Client: The target is a KTSC domain-containing protein: MKRYRNLDGNSGVTAYECGDGFIRIRFINGDTYEYTDEATGPEHVANLRQLARAGRGLATYVSRFVHDDYARKF

The starting minibinder is: MSEEDEELLSQLTASDLTIIVQMFQRLEEEGLYEGMSQEIFERAFEEAMREYVRLKRAGKSRKEIYEVFKRMAKRYKRLAQ

In silico complex, binder last:
Amino acid sequence: MKRYRNLDGNSGVTAYECGDGFIRIRFINGDTYEYTDEATGPEHVANLRQLARAGRGLATYVSRFVHDDYARKF
Amino acid sequence: MSEEDEELLSQLTASDLTIIVQMFQRLEEEGLYEGMSQEIFERAFEEAMREYVRLKRAGKSRKEIYEVFKRMAKRYKRLAQ
């Protein structure tokens, strides 16, 4: 997993992993969620990847727009 | 967040969000959010999402919406100082 840049240090997201058709996001509580094109939607997955690379807005996007539409929780 | 704000956000499609995210990427590249705290950035991001719904309803083009977002970024940058 790559470390989430978290430019101001107060995000609930700590790490992410991007792959073809998915993103995995690890939160500060230790949980990891996998969002996929199939379960979450390809447009949401693409947006999540872009925000993850930018280091801003990822937690907000997840909480407001994808909610519980993950494929897996680890 | 108010009921009206939640209703506005609920009208955003994934395609709308793609456009908004791309516009914010461009604003970041132009330096308009440089040095801005996460708190102020998140306020700007959420306001932009709500405003996108209003501007789309008003028939505004992507170019017009981007100019609104740019003015919004400049306003938040001033507030951050």

Consultant: Every structure and binding effect discussed here is predicted by computation, not measured in a laboratory.

Client: Is M1S/L17R/S37F bad news for the binder?

Consultant: Yes, predicted binding is far worse. In the starting design, binder Leu17 rests against target Tyr61 and Phe65, Met1 meets target Arg64, and Ser37 is peripheral. The mutant has no reliable placement. A charge beside those aromatic rings is a plausible cause, though no swap is isolated.

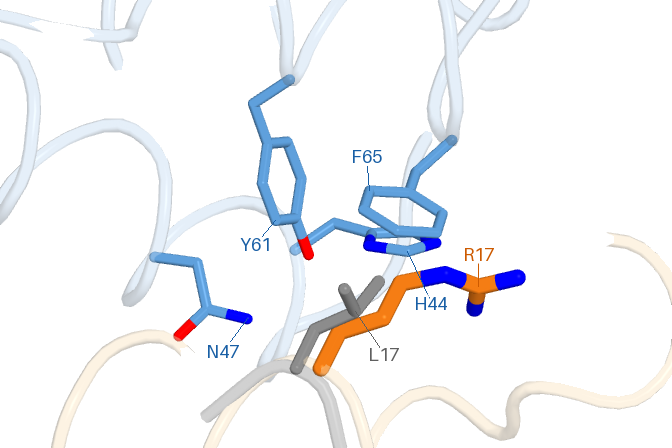
L17R near target His44, Asn47, Tyr61 and Phe65, with the old side chain gray, the new one orange and target residues blue. In every panel, a dashed line is a polar contact in that particular model; only those that persist from model to model count as bonds in the text.

Client: Is A14H/F45L stronger or weaker than the parent, the best design so far?

Consultant: Much weaker, by prediction, with no dependable arrangement. The parent's Ala14 fits against target Glu43 and His44, and its Phe45 covers target Gly57. Histidine may crowd the first site, or leucine may underfill the second.

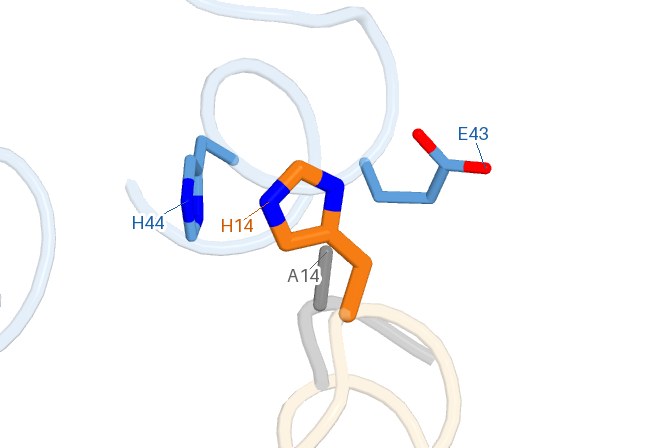
A14H beside target Glu43 and His44.

Client: How does A14F/E28F/Q38M compare in affinity?

Consultant: It is predicted to fall far short. Besides enlarging Ala14, it replaces Glu28, which pairs with target Arg56, and Gln38, which lies against target Asp8 and Asn10. The new rings may be too bulky, but without a trustworthy complex the cause stays open.

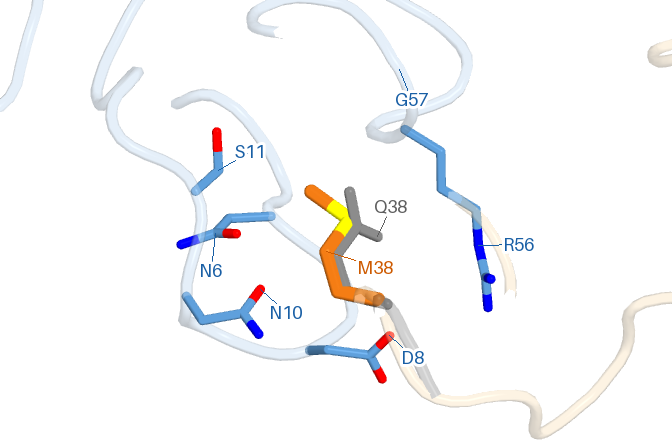
Q38M laid onto the parent's pose, near target Asp8, Asn10 and Arg56.

Client: Does Q22I/M49V improve binding?

Consultant: No, predicted binding declines sharply, and the mutant's position is uncertain. The parent's Gln22 only grazes target Gln50, while its Met49 reaches target Phe65. Valine is shorter and less comfortable in a helix, which may matter, though Ile22 could contribute too.

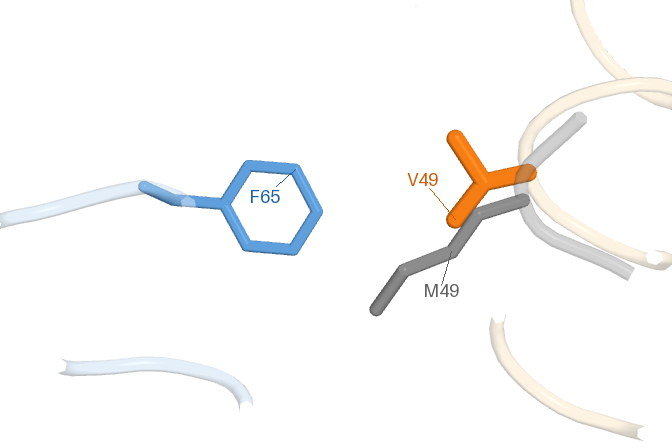
M49V beside target Phe65.

Client: Does Q25L/E28M do anything to binding at all?

Consultant: Yes, it greatly strengthens predicted binding, and this mutant becomes the parent. On the binder's second helix, Leu25 settles against target Gln50, which glutamine only brushed. Met28 trades the salt bridge to target Arg56 for packing against that residue and target Ala54.

Binder Gln22 also gains a hydrogen bond to target Gln50, binder Tyr33 gains a backbone hydrogen bond to target Arg56, and binder Val21 shifts from target Gln50 to Tyr61. The likely lesson is that long polar side chains offer carbon surfaces for hydrophobic packing. Neither swap can be credited alone.

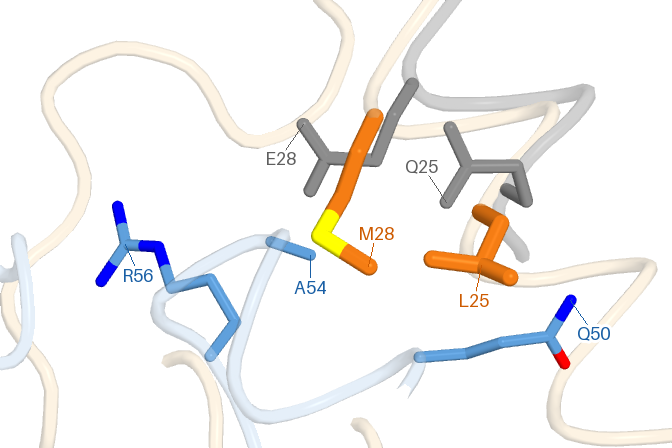
E28M and Q25L near target Gln50, Ala54 and Arg56.

Client: Is M1E/Q38S bad news?

Consultant: Yes, predicted binding is worse. Glu1 loses methionine's contact with target Arg64. Ser38 keeps the backbone hydrogen bond to target Asp8, but seems too short to retain glutamine's packing against target Asp8 and Asn10 or its hydrogen bond to target Arg56.

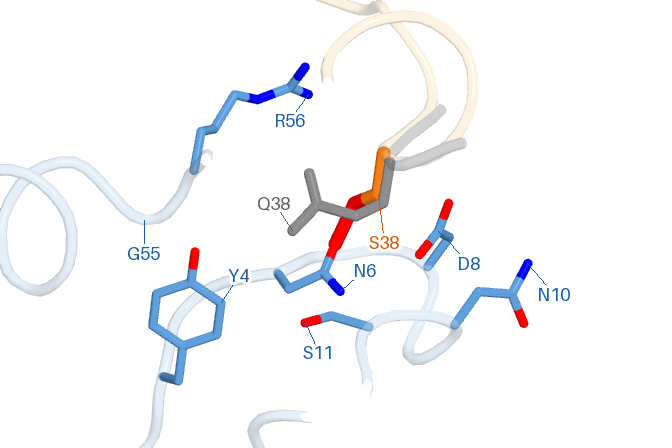
Q38S near target Asp8, Asn10 and Arg56.

Client: Which describes L12M/G35E/M36I, stronger or weaker?

Consultant: Weaker, in the prediction. In the binder's loops, position 12 still meets target Phe65, position 35 still skims target Arg56, and position 36 keeps its backbone hydrogen bond to that arginine. The contacts don't explain the decline.

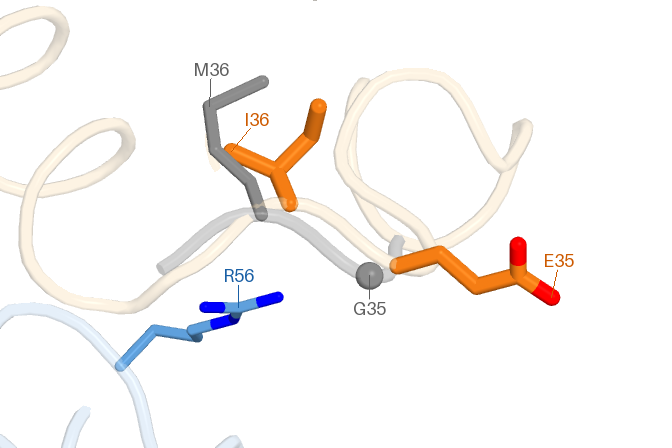
M36I and G35E beside target Arg56.

Client: How does A14N/G35D compare with the parent?

Consultant: It matches closely in predicted affinity, so the parent stays. Asn14 keeps contact with target Glu43 but leaves target His44, and Asp35 remains marginal. Binder Ser15 loses its hydrogen bond to target Glu43, while binder Gln38 and Glu42 gain bonds to the target backbone at Arg5 and Thr60, perhaps compensating.

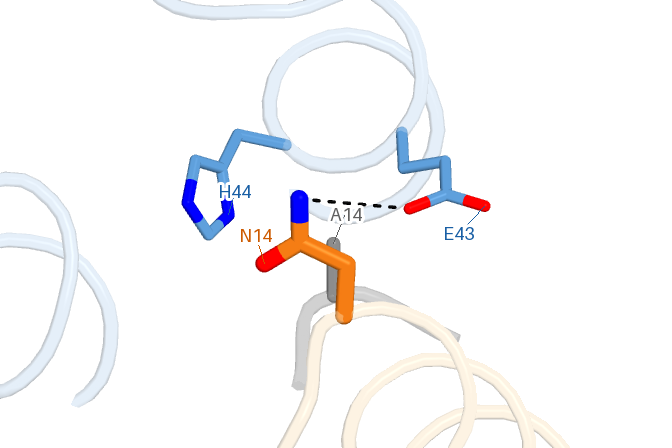
A14N beside target Glu43 and His44.

Client: Is binding improved with L9I/L17A/S37T?

Consultant: Yes, predicted binding improves, and all three swaps carry forward. Ala17 still touches target Tyr61 and Phe65 despite its smaller size, and binder Met49 now reaches target Arg64. Ile9 has no lasting contact, and Thr37 stays at the fringe. A smaller residue at 17 may let the binder seat better.

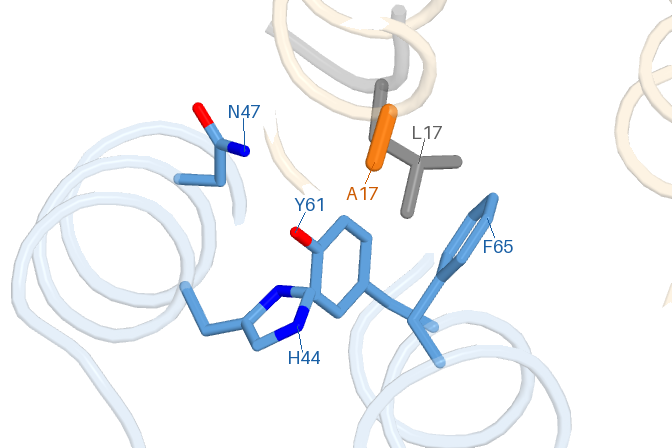
L17A near target His44, Asn47, Tyr61 and Phe65.

Client: Does D5E/D16G/Y52F change anything?

Consultant: Yes, it weakens predicted binding. None of these binder positions holds a lasting contact before or after, so the interface offers no explanation. All lie in helices, and the flexible glycine might loosen the binder's own fold.

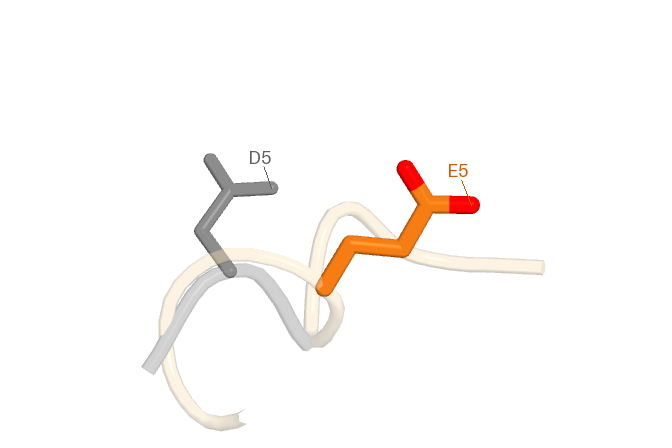
D5E, with no target residue close enough to be drawn.

Client: Is A17L/T37S bad news for binding?

Consultant: Yes, it is predicted to bind worse. Leu17 meets the same target rings, Ser37 stays peripheral and binder Ile9 gains target Phe65, but binder Met49 loses target Arg64. Since Ile9 is retained, the parent's advantage here lies with Ala17, Thr37 or both.

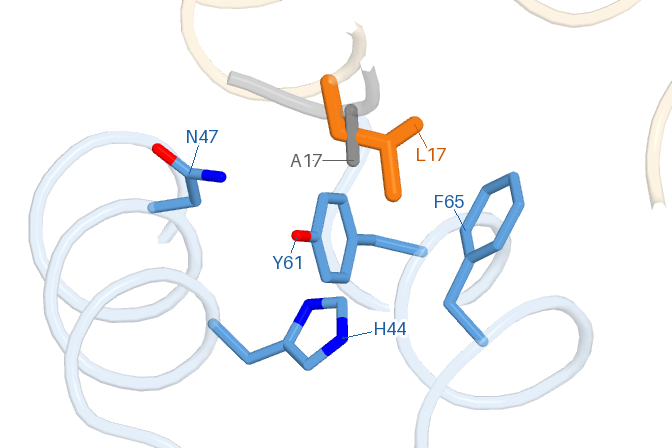
A17L near target His44, Asn47, Tyr61 and Phe65.

Client: Is A17L/Y33E a stronger binder or a weaker one?

Consultant: A weaker one, as modelled. Glu33 loses tyrosine's backbone hydrogen bond to target Arg56, though binder Gln38 and Glu42 gain bonds to the target backbone. With Leu17, binder Ile9 again gains target Phe65 and binder Met49 again loses target Arg64. That repetition suggests alanine fits better, without isolating it.

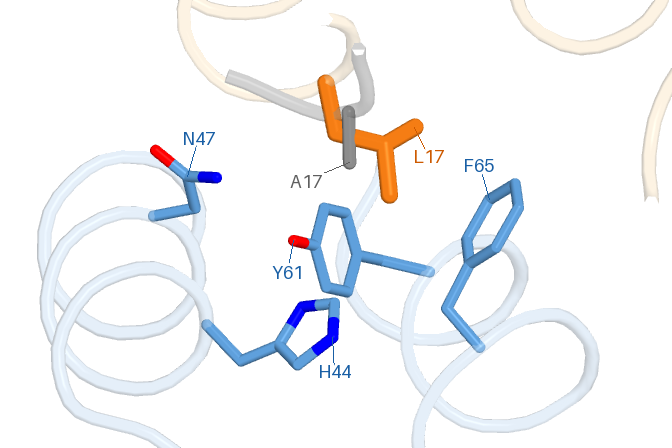
A17L beside target Tyr61 and Phe65.

Client: How does A14V/F41W compare in affinity?

Consultant: It is predicted to be about level, so the parent stays. Val14 adds target His44 to its contact with Glu43, and Trp41 covers target Arg56 and Gly57 as phenylalanine did. Losses may offset any benefit: binder Val21 leaves target Asn47, binder Phe45 leaves target Leu51, and binder Tyr33 loses its bond to target Arg56.

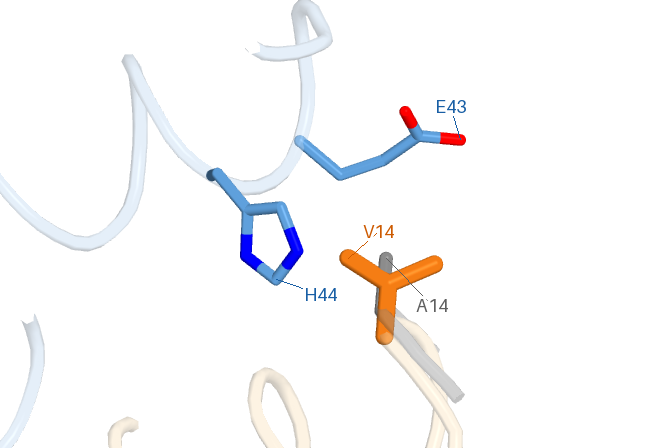
A14V beside target Glu43 and His44.

Client: Does F41I/F45R improve binding?

Consultant: No, predicted binding drops steeply. Ile41 gives up the ring's packing against target Arg56 and Gly57. Arg45 forms a salt bridge with target Asp8 but abandons target Leu51, Gly57, Thr60 and Tyr61. Binder Met28 also leaves target Ala54, and both backbone bonds from the binder's loop to target Arg56 disappear. The flat rings probably cover this glycine-centred surface in a way a charge pair cannot replace.

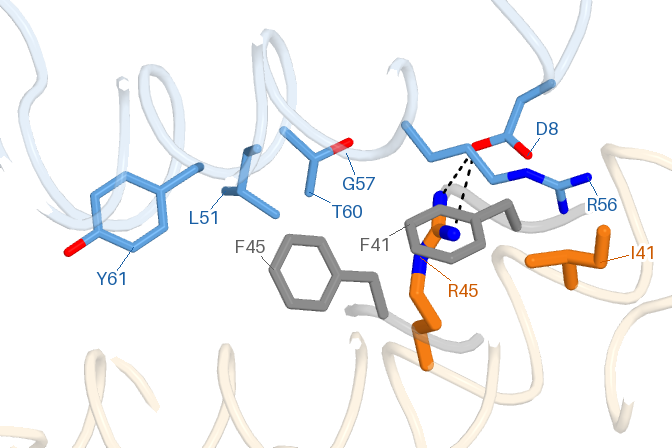
F45R and F41I near target Asp8, Leu51, Arg56, Gly57, Thr60 and Tyr61.

Client: Does E42D/R50V affect binding at all?

Consultant: Yes, it strengthens predicted binding, and this mutant becomes the parent. The shorter Asp42 hydrogen-bonds to target Thr60, which glutamate only skimmed, although binder Gln38 lets go of target Asp8. Binder position 50 makes no persistent contact either way. The new bond is a plausible cause, but Val50 could act indirectly.

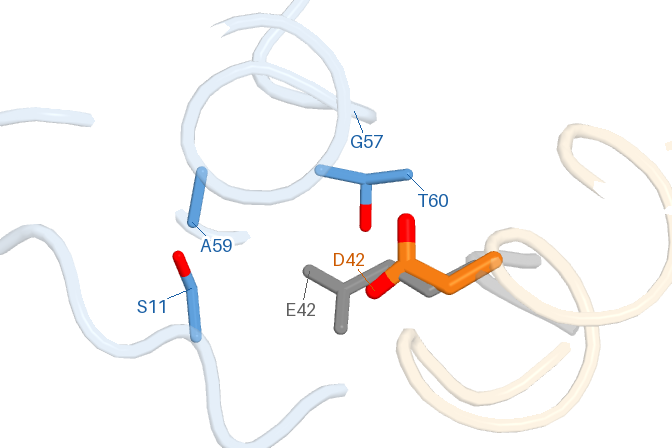
E42D near target Ser11, Gly57, Ala59 and Thr60.

Client: Is S15K/F41Y/E46K bad news?

Consultant: Yes, predicted binding is far worse. Lys15 loses serine's hydrogen bond to target Glu43, and Tyr41 keeps target Gly57 but leaves Arg56. Lys46 loses both the packing against target Thr60 and the salt bridge to target Arg64, which may now repel it. Binder Ile9, Met28 and Phe45 also shed contacts, though the last gains target Phe65.

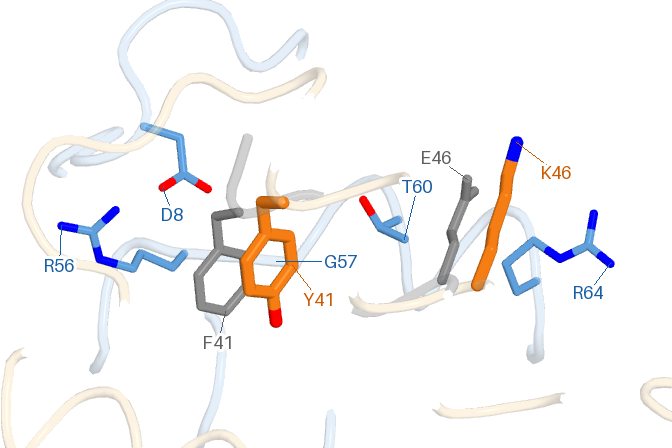
F41Y and E46K near target Arg56, Gly57, Thr60 and Arg64.

Client: Is V21M/F45H stronger or weaker than the parent?

Consultant: Weaker, by prediction. Met21 keeps target Asn47 and Leu51 but exchanges target Tyr61 for Gln50. His45 merely brushes target Gly57 and Thr60 and loses target Leu51 and Tyr61. Its smaller, more polar ring probably fills that patch poorly, though either swap could be responsible.

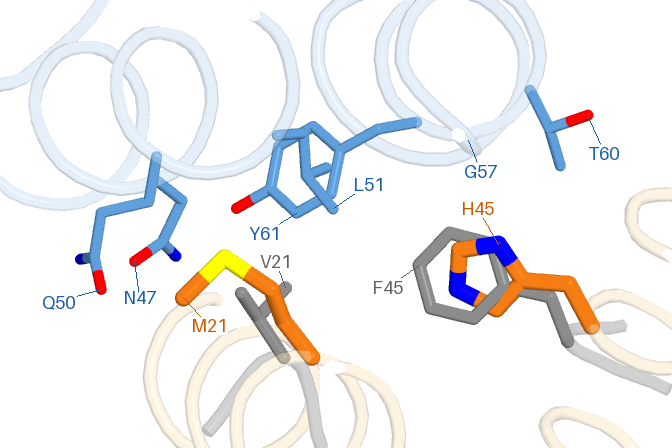
V21M and F45H near target Asn47, Gln50, Leu51, Gly57, Thr60 and Tyr61.

Client: Is binding improved with T37K/E46W?

Consultant: No, predicted binding declines greatly. Lys37 remains at the edge, near target Asp8 and Arg56. Trp46 lies against target Arg64 but cannot form glutamate's salt bridge, and it leaves target Thr60. Together with the Lys46 mutant, this suggests that the negative charge matters.

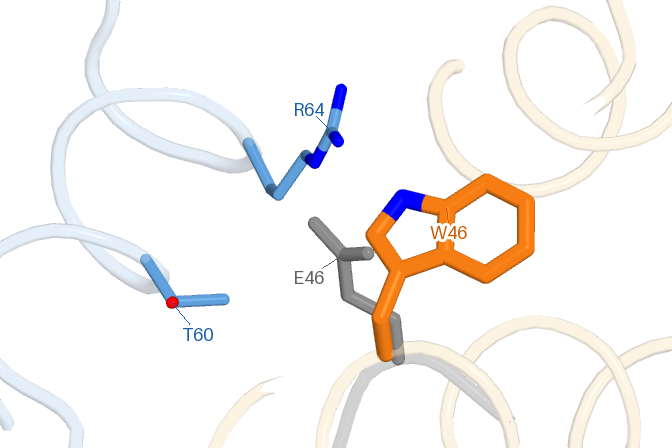
E46W beside target Thr60 and Arg64.

Client: Which design ranks best overall?

Consultant: The one carrying L9I/L17A/Q25L/E28M/S37T/E42D/R50V. It has a confidently modelled interface and is predicted to bind far better than the start: MSEEDEELISQLTASDATIIVQMFLRLMEEGLYEGMTQEIFDRAFEEAMVEYVRLKRAGKSRKEIYEVFKRMAKRYKRLAQ

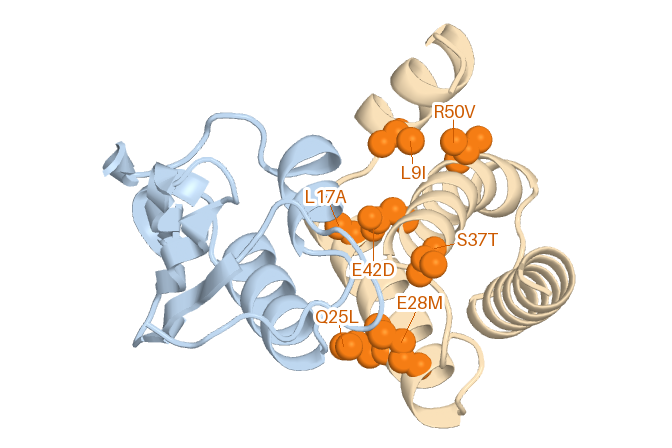
The whole final complex, with the target pale blue, the binder pale orange and the side chains that differ from the start as orange spheres.

Client: What does this target want from a binder?

Consultant: The predictions favor a hydrophobic centre, with binder Phe41 and Phe45 covering target Gly57 and its neighbours. Around them, they favor compact Ala17 and Val21 against target Tyr61, a long Met49 reaching target Arg64 and Phe65, and nonpolar Leu25 and Met28 along target Gln50, Ala54 and Arg56.

At the rim they favor matched polar partners: binder Glu46 for target Arg64, binder Asp42 for target Thr60, and binder Gln38 and the nearby loop backbone for target Arg56. Binder position 14 appears to accept alanine, valine or asparagine.

They disfavor mutants with rings at binder position 14, arginine at 17, serine at 38, replacements for Phe45 or Glu46, or glycine in the second helix. Because the swaps come in groups, each single-position preference remains an inference.